# Side chain by side chain: a minibinder for a FeoA-like protein

The target is a ferrous iron transporter FeoA-like domain-containing protein from unclassified Acidobacteriota, or possibly one domain of it: MVPLAFVESGSEVEILDFRCGGKCSCRLRELGIVKGCRYLVSTGAKNGPFILSDGETRIGIGAGIAMKVLVREVACG

The starting design is a 92-residue minibinder: QPLHPNGYFIFMEFPVEGKIVRFIIPFHSEKEFDEFMNSGPKDIRKIRRLIRSIERAAKNGESPEKIAEMVREFYEKHPELKKYLSLEIEPQ

Co-folded model of the target and the binder:
Amino acid sequence: MVPLAFVESGSEVEILDFRCGGKCSCRLRELGIVKGCRYLVSTGAKNGPFILSDGETRIGIGAGIAMKVLVREVACG
Amino acid sequence: QPLHPNGYFIFMEFPVEGKIVRFIIPFHSEKEFDEFMNSGPKDIRKIRRLIRSIERAAKNGESPEKIAEMVREFYEKHPELKKYLSLEIEPQ
């Protein structure tokens, strides 16, 4: 598993965990960032923002937060 | 587009009739992010409800002016959340 901040643009990822405390998972879930869910990642710049897309909504995350979101890359479908 | 320079922010985007509606949650530090994530759940639920309402309005063909009015009414009801939520409307 790796921080989202290290994921290349165009990759699909699955959210595995968060490095931001016990309530962080619930709070991020309410904003649409959910453990076990898959997102297409895009970024316009090396230091973000990192855009997560589930097909309907685009969620952008700054680089500092992207270091706290742990993911695995999903094989190309 | 200018985002918070310290790397601690979240935004959500929706297309609305040739425009992009973006909600930005800026955190002024890692400490503020940690505090927000460990605070009570009420504030995030109110923000989520607003975002869902605006998404529904956009799908129903409401104007960007109507969406701006919905956000204005939200700020009037929840002035304490104004610090945590910005609205931008941009041409697509």

The site combines a strand edge with a helical surface. The binder's first strand pairs with the target backbone at Arg58, Gly60 and Gly62, near target Pro49 and Ile51. Its first helix meets target Cys24, Arg27, Leu28, Glu30 and Leu31, along with Ile65 and Lys68.

All structures and binding changes here are computed, not measured. Each variant is compared with the working design, the best one so far.

## 1. Gly7→Glu, Tyr8→Asn, Phe9→Tyr

Q: Would these swaps make the binder bind any differently?

A: Yes, more weakly, the model predicts. Binder Gly7's backbone hydrogen bonds to target Ala63, Gly64 and Ile65 disappear, and Asn8 only grazes the surface Tyr8 covered. Tyr9 holds target Gly62 but loses Pro49 and Ile61. The starting design stays.

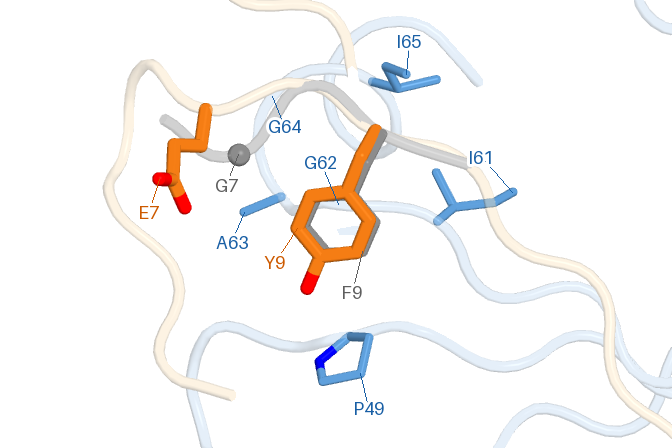
Phe9→Tyr and Gly7→Glu near target Pro49 and Ile61 to Ile65, with old side chains gray, new ones orange and target residues blue. Throughout, dashed lines are the polar contacts of just the one model drawn; the description keeps to bonds found in a majority of the models.

## 2. Leu3→Gln, Phe11→Trp, Phe33→Trp

Q: What is the expected outcome of a glutamine and two larger rings?

A: Probably diminished binding. Gln3 lets go of target Pro49, though Trp11 adds target Arg58. Trp33 trades target Cys20 and Lys68 for Leu28, and neighboring binder residues lose packing, which may reflect crowding.

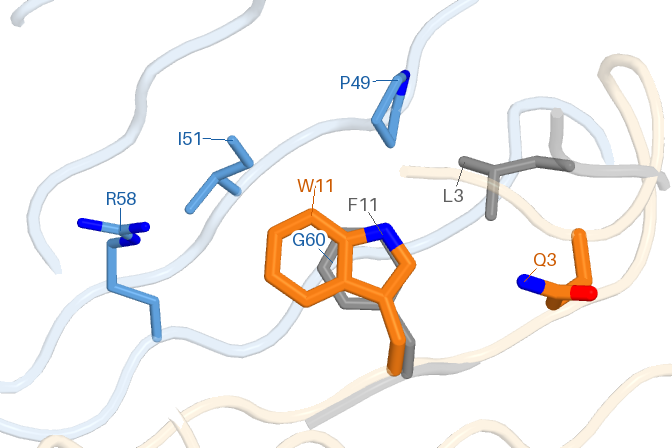
Phe11→Trp and Leu3→Gln with target Pro49, Ile51, Arg58 and Gly60.

## 3. Met12→Glu, Asn38→Trp

Q: Does this pair reduce the binder's hold?

A: Yes, the predicted hold drops sharply, and the binder cannot be reliably placed. Binder Met12 normally rests on target Ile59, while Asn38 skims target Cys20 and Lys23. A charge against isoleucine could be costly, as could tryptophan's bulk.

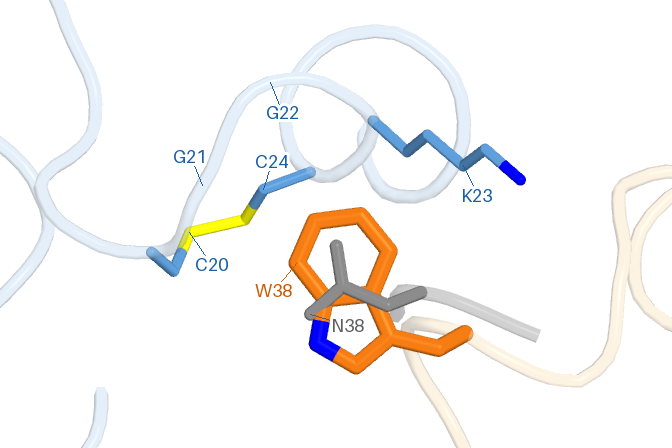
Asn38→Trp near target Cys20 to Cys24, with the variant laid onto the working design's pose.

## 4. Met37→Tyr, Pro41→Ser

Q: Are these helix swaps an improvement or a regression?

A: A large predicted regression, with no trustworthy bound structure. In the working design, Met37 lies against target Cys24, Arg27 and Leu28, and binder Pro41 also meets that arginine. A rigid ring may not fit where flexible methionine does, though the serine could share the blame.

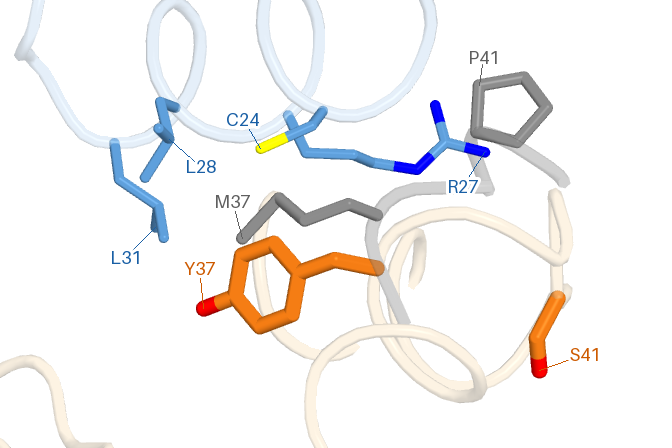
Met37→Tyr and Pro41→Ser with target Cys24, Arg27, Leu28 and Leu31.

## 5. Phe27→Met, Met37→Ile, Arg45→Met

Q: Would this trio change binding?

A: No, the prediction is essentially the same. Ile37 retains target Cys24 and Arg27, Met45 replaces a salt bridge to target Glu30 with packing, and Met27 scarcely reaches target Ile65. New contacts, including binder Phe36 on target Leu31, may offset the losses. Ties like this are not kept.

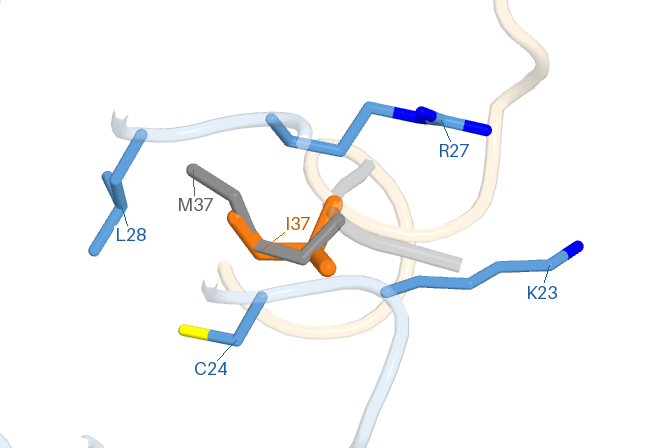
Met37→Ile with target Lys23, Cys24, Arg27 and Leu28.

## 6. Phe9→Ala, Phe11→Met, Phe27→Tyr

Q: What should we expect from replacing three phenylalanines?

A: Probably much weaker binding, and the model finds no convincing placement. The original rings cover target Pro49, Ile51, Ile61 and Ile65. Disturbing so much hydrophobic packing at once is a plausible cause.

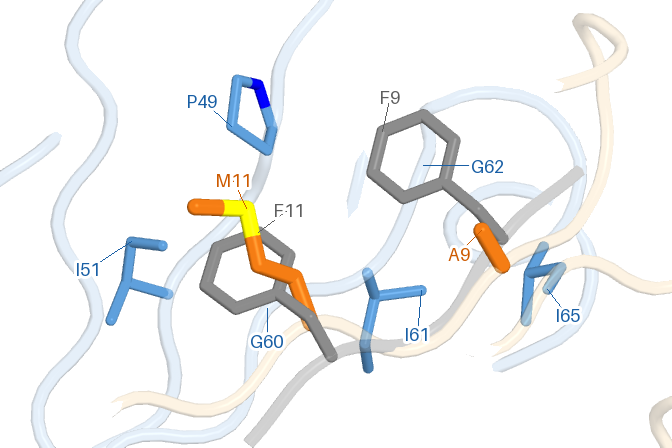
Phe11→Met and Phe9→Ala near target Pro49, Ile51 and Ile61, with the variant laid onto the working design's pose.

## 7. Gly7→Glu, Met12→Tyr, Pro41→Glu

Q: Do these swaps loosen the hold?

A: No, the predicted hold becomes firmer. Tyr12 keeps target Ile59 and reaches Leu31, both packing against it and hydrogen bonding to its backbone, a double role suited to a ring with a hydroxyl. Glu41 forms a salt bridge with target Arg27, while Glu7 retains backbone bonding only to target Gly64. Credit cannot be divided, and all three swaps enter the working design.

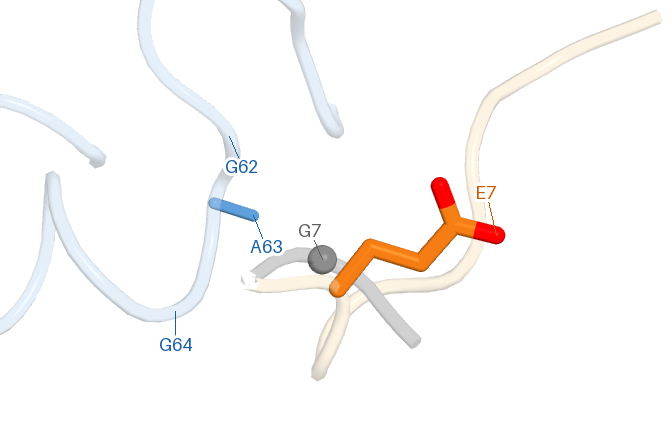
Gly7→Glu with target Gly62, Ala63 and Gly64.

## 8. Pro26→Ala, Asn38→Leu

Q: For binding, is this pair a step forward or back?

A: A predicted step forward, and both swaps are kept. The contacts do not explain it: neither new residue steadily touches the target, and binder Asn38's hydrogen bond to target Lys23 is lost. Replacing proline might help the binder's second strand by restoring a backbone hydrogen bond donor.

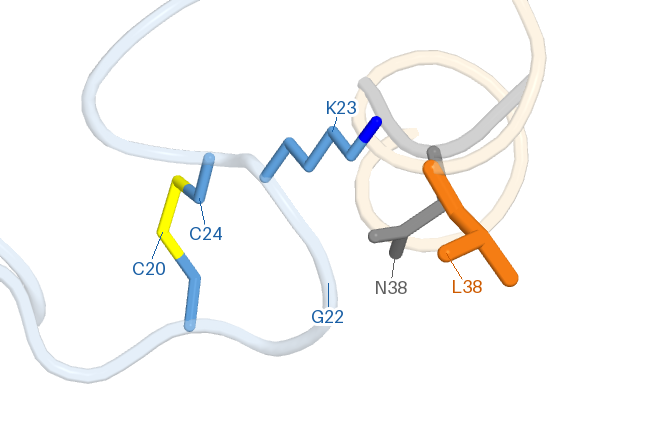
Asn38→Leu with target Cys20, Gly22, Lys23 and Cys24.

## 9. Phe9→Tyr, Asp34→Glu, Leu38→Asn

Q: Would this variant bind differently from the new working design?

A: No, computed binding is about equal. Glu34 preserves the salt bridge to target Lys68, so either acid seems to reach. Tyr9 loses target Ile61 but keeps Pro49 and Gly62, and binder Asn38 makes only glancing contact.

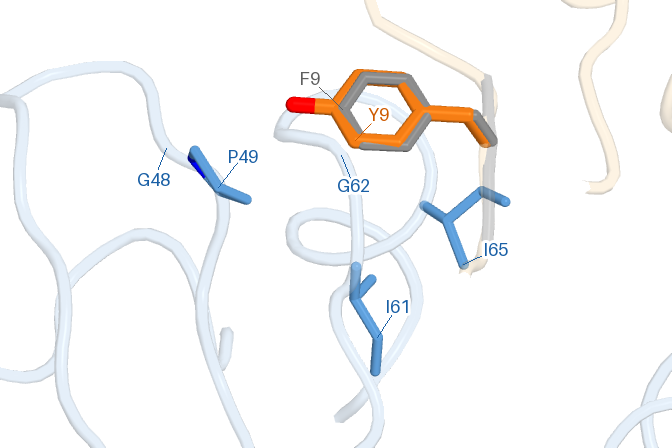
Phe9→Tyr with target Pro49, Ile61, Gly62 and Ile65.

## 10. Tyr8→Ser, Ile44→Leu

Q: What is the likely effect of this loop and helix pair?

A: Binding is predicted to weaken. Ser8 contacts target Ile65 instead of Gly64, and binder Glu7 loses its backbone bond to that glycine. Leu44 adds target Glu30, and binder Pro5 gains contacts too. Either the rearranged loop or leucine's different shape could be responsible.

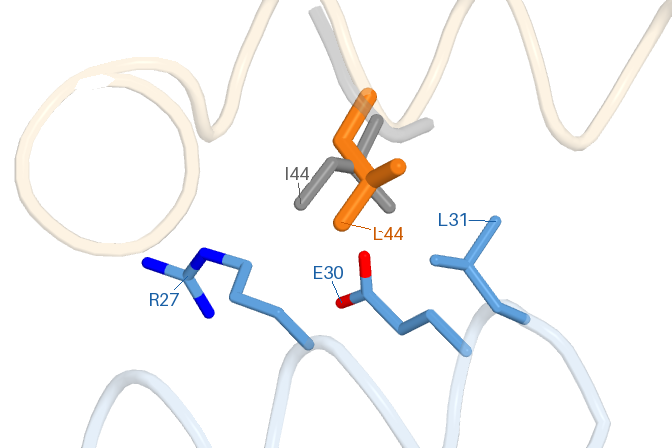
Ile44→Leu with target Arg27, Glu30 and Leu31.

## 11. Tyr8→Asn, Glu55→Ala, Glu90→Leu

Q: Does removing a ring and two charges weaken the grip?

A: No, the modelled grip is unaffected. Asn8 only brushes target Gly64 and Ile65, suggesting that the ring is dispensable. The binder's two glutamates have little to lose: Glu55 hardly meets target Thr57, and Glu90 has no lasting target contact.

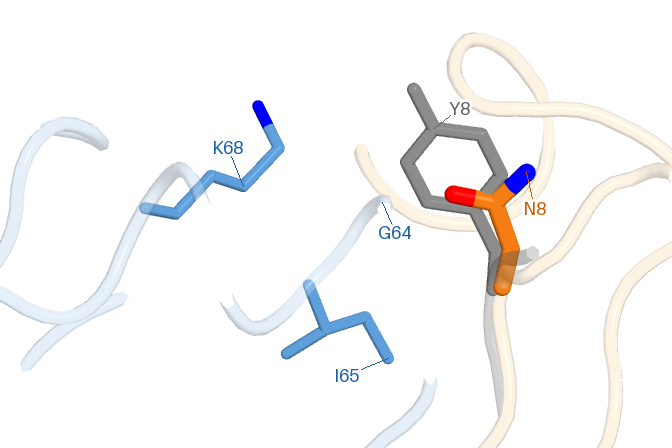
Tyr8→Asn with target Gly64, Ile65 and Lys68.

## 12. Phe9→Tyr, Leu38→Asn

Q: With binder Asp34 left alone, is this pair a gain or a loss?

A: Neither; it is predicted to perform on par. Tyr9 again gives up target Ile61 while keeping Pro49 and the backbone bond to Gly62, so the extra hydroxyl appears tolerable. Binder Asn38 just skims target Lys23 and Cys24.

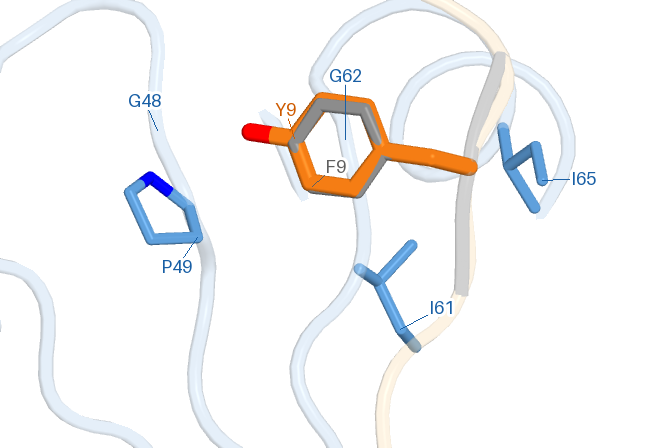
Phe9→Tyr beside target Gly48, Pro49, Ile61 and Gly62.

## 13. Glu7→Ala, Glu13→Ala, Ile44→Leu

Q: Would two alanines and a leucine alter binding?

A: Yes, predicted binding is weaker. Both alanines keep their backbone bonds, but binder Glu13's salt bridge to target Arg58 is gone. That is a tempting explanation, yet Leu44, again touching target Glu30, also appears in the weaker variant 10.

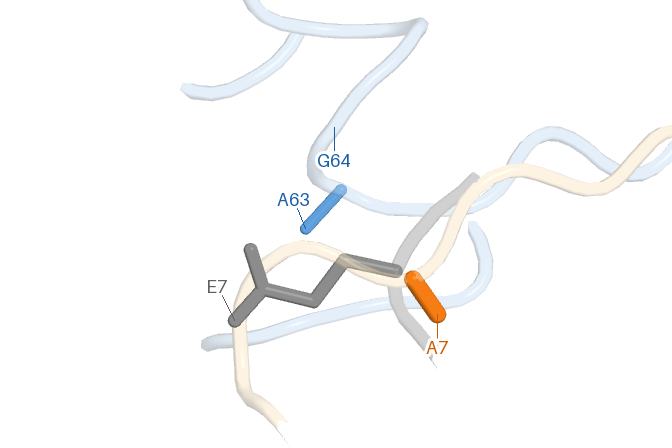
Glu7→Ala with target Ala63 and Gly64.

## 14. Phe9→Leu, Phe11→Thr, Ile25→Val

Q: What is expected from three smaller strand residues?

A: Probably unchanged binding. Leu9 and Thr11 give up packing against target Pro49, Ile51 and Ile61 but preserve the strand pairing, and Val25 loses only a faint contact. Thr11 adds a hydrogen bond to target Gly60's backbone, and binder Ile10 gains target Leu31 and Ile33, which may compensate.

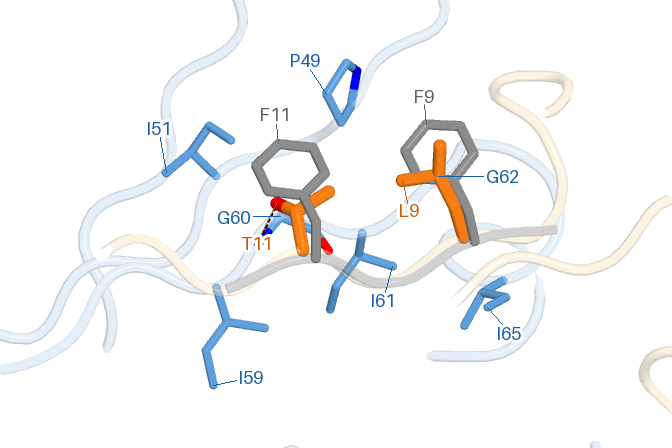
Phe9→Leu and Phe11→Thr with target Pro49, Ile51 and Ile59 to Gly62.

## 15. Glu7→His, Phe11→Lys, Arg45→Tyr

Q: Does this reshuffling of charges reduce the hold?

A: Yes, the computed hold is reduced, although His7 adds a backbone bond to target Ala63. Lys11 loses the ring's packing, and Tyr45 loses the salt bridge to target Glu30. Binder Glu13's backbone bond to target Arg58 also goes, hinting that the strand pairing frays.

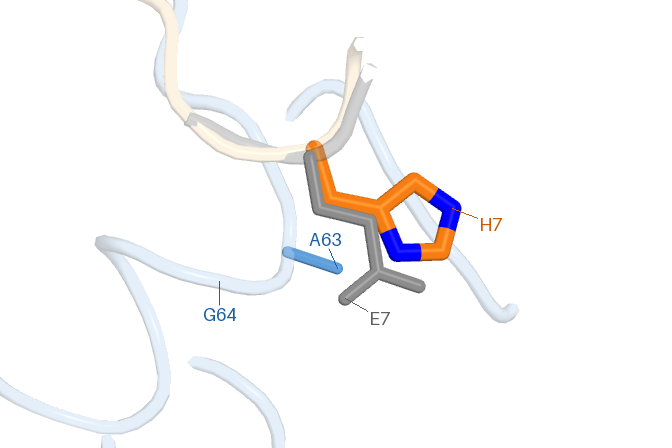
Glu7→His with target Ala63 and Gly64.

## 16. Tyr8→Asn, Phe9→Tyr

Q: Are these adjacent swaps an improvement or a regression?

A: Neither, by prediction. Asn8 has only a light touch on target Gly64, and Tyr9 retains target Pro49 and Gly62. The same binder residues at positions 7 to 9 lose that proline contact in variant 1, so the surrounding design seems to matter.

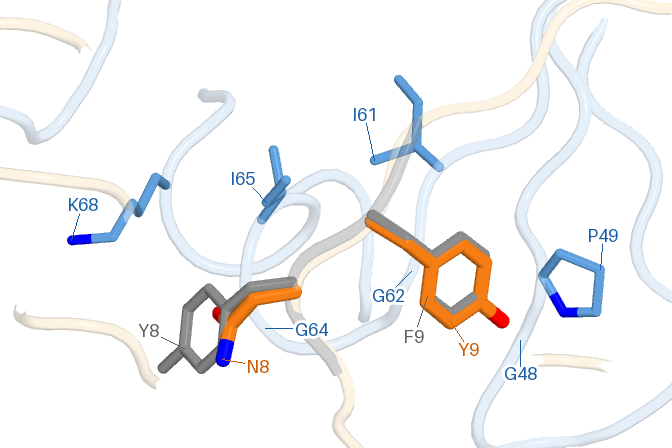
Phe9→Tyr and Tyr8→Asn with target Pro49, Gly62, Gly64 and Ile65.

## 17. Glu35→Arg, Leu38→Asn

Q: Would these helix swaps make any difference?

A: No, essentially none is predicted. Binder position 35 makes no steady target contact with either charge, and Asn38 merely grazes target Gly21 to Cys24. Both positions appear peripheral.

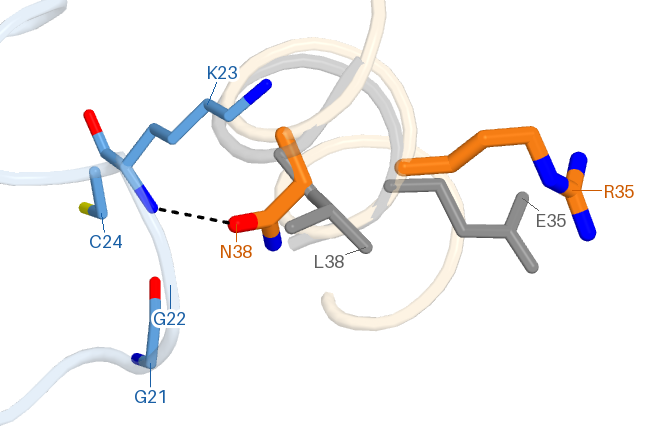
Leu38→Asn and Glu35→Arg with target Gly21 to Cys24.

## 18. Phe11→Leu, Phe33→Leu

Q: What is the expected result of trading two rings for leucines?

A: Probably diminished binding. Leu11 loses target Pro49 and Ile51. Leu33 keeps target Ile65 and Lys68, but binder Met37 slips off target Cys24. Since variant 14 tolerates losing Phe11, the cost may lie at position 33, or in leucine's inability to make threonine's extra hydrogen bond.

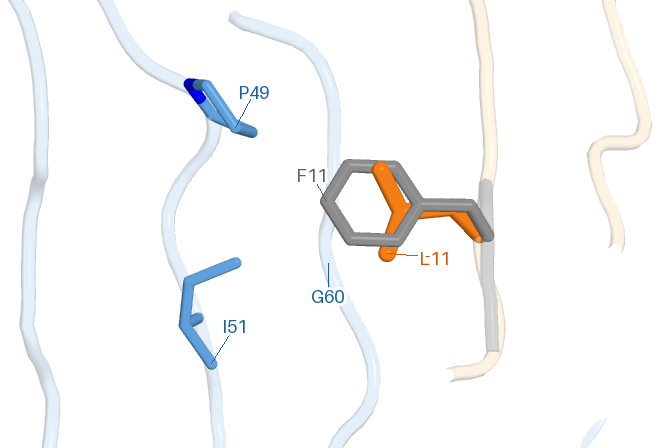
Phe11→Leu with target Pro49, Ile51 and Gly60.

## What this target wants

The best design is variant 8, which carries Gly7→Glu, Met12→Tyr, Pro26→Ala, Asn38→Leu and Pro41→Glu. It has a confidently modelled interface and far better predicted binding than the start.

Its sequence is: QPLHPNEYFIFYEFPVEGKIVRFIIAFHSEKEFDEFMLSGEKDIRKIRRLIRSIERAAKNGESPEKIAEMVREFYEKHPELKKYLSLEIEPQ

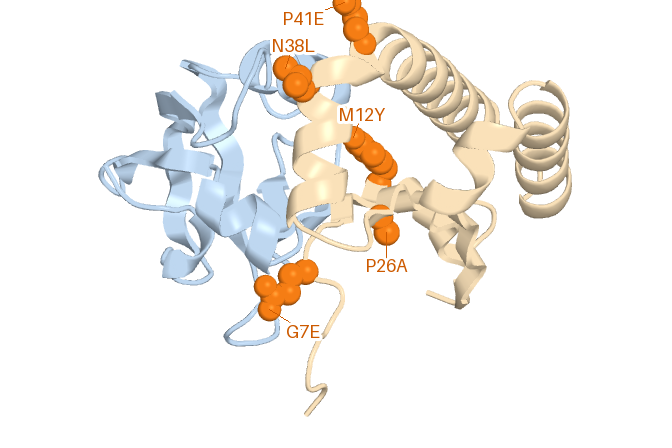
The final complex, with the target pale blue, the binder pale orange and side chains that differ from the start as orange spheres.

The predictions favor a binder strand whose positions 9, 11 and 13 pair with target Gly62, Gly60 and Arg58. Phenylalanine suits 9 and 11, though tyrosine at 9, or Leu9 with Thr11, can be tolerated. Binder Tyr12 offers packing and a hydrogen bond at target Leu31, and Glu13 complements target Arg58.

On the binder's helix, they favor hydrophobic Phe33, Met37 and Ile44, bordered by complementary charges: acids at 30 and 34 for target Lys68, an acid at 41 near target Arg27, and arginine at 45 for target Glu30, although methionine passes there in one combination. Binder positions 35, 38, 55 and 90 look permissive.

The combinations most worth avoiding put a charge at binder position 12 with tryptophan at 38, pair a ring at 37 with serine at 41, or cut Phe9 to alanine while changing Phe11 and Phe27. Both variants that replace Phe33, and both with Leu44, also fare worse. Every variant combines swaps, so these are predicted preferences rather than proven effects of single residues.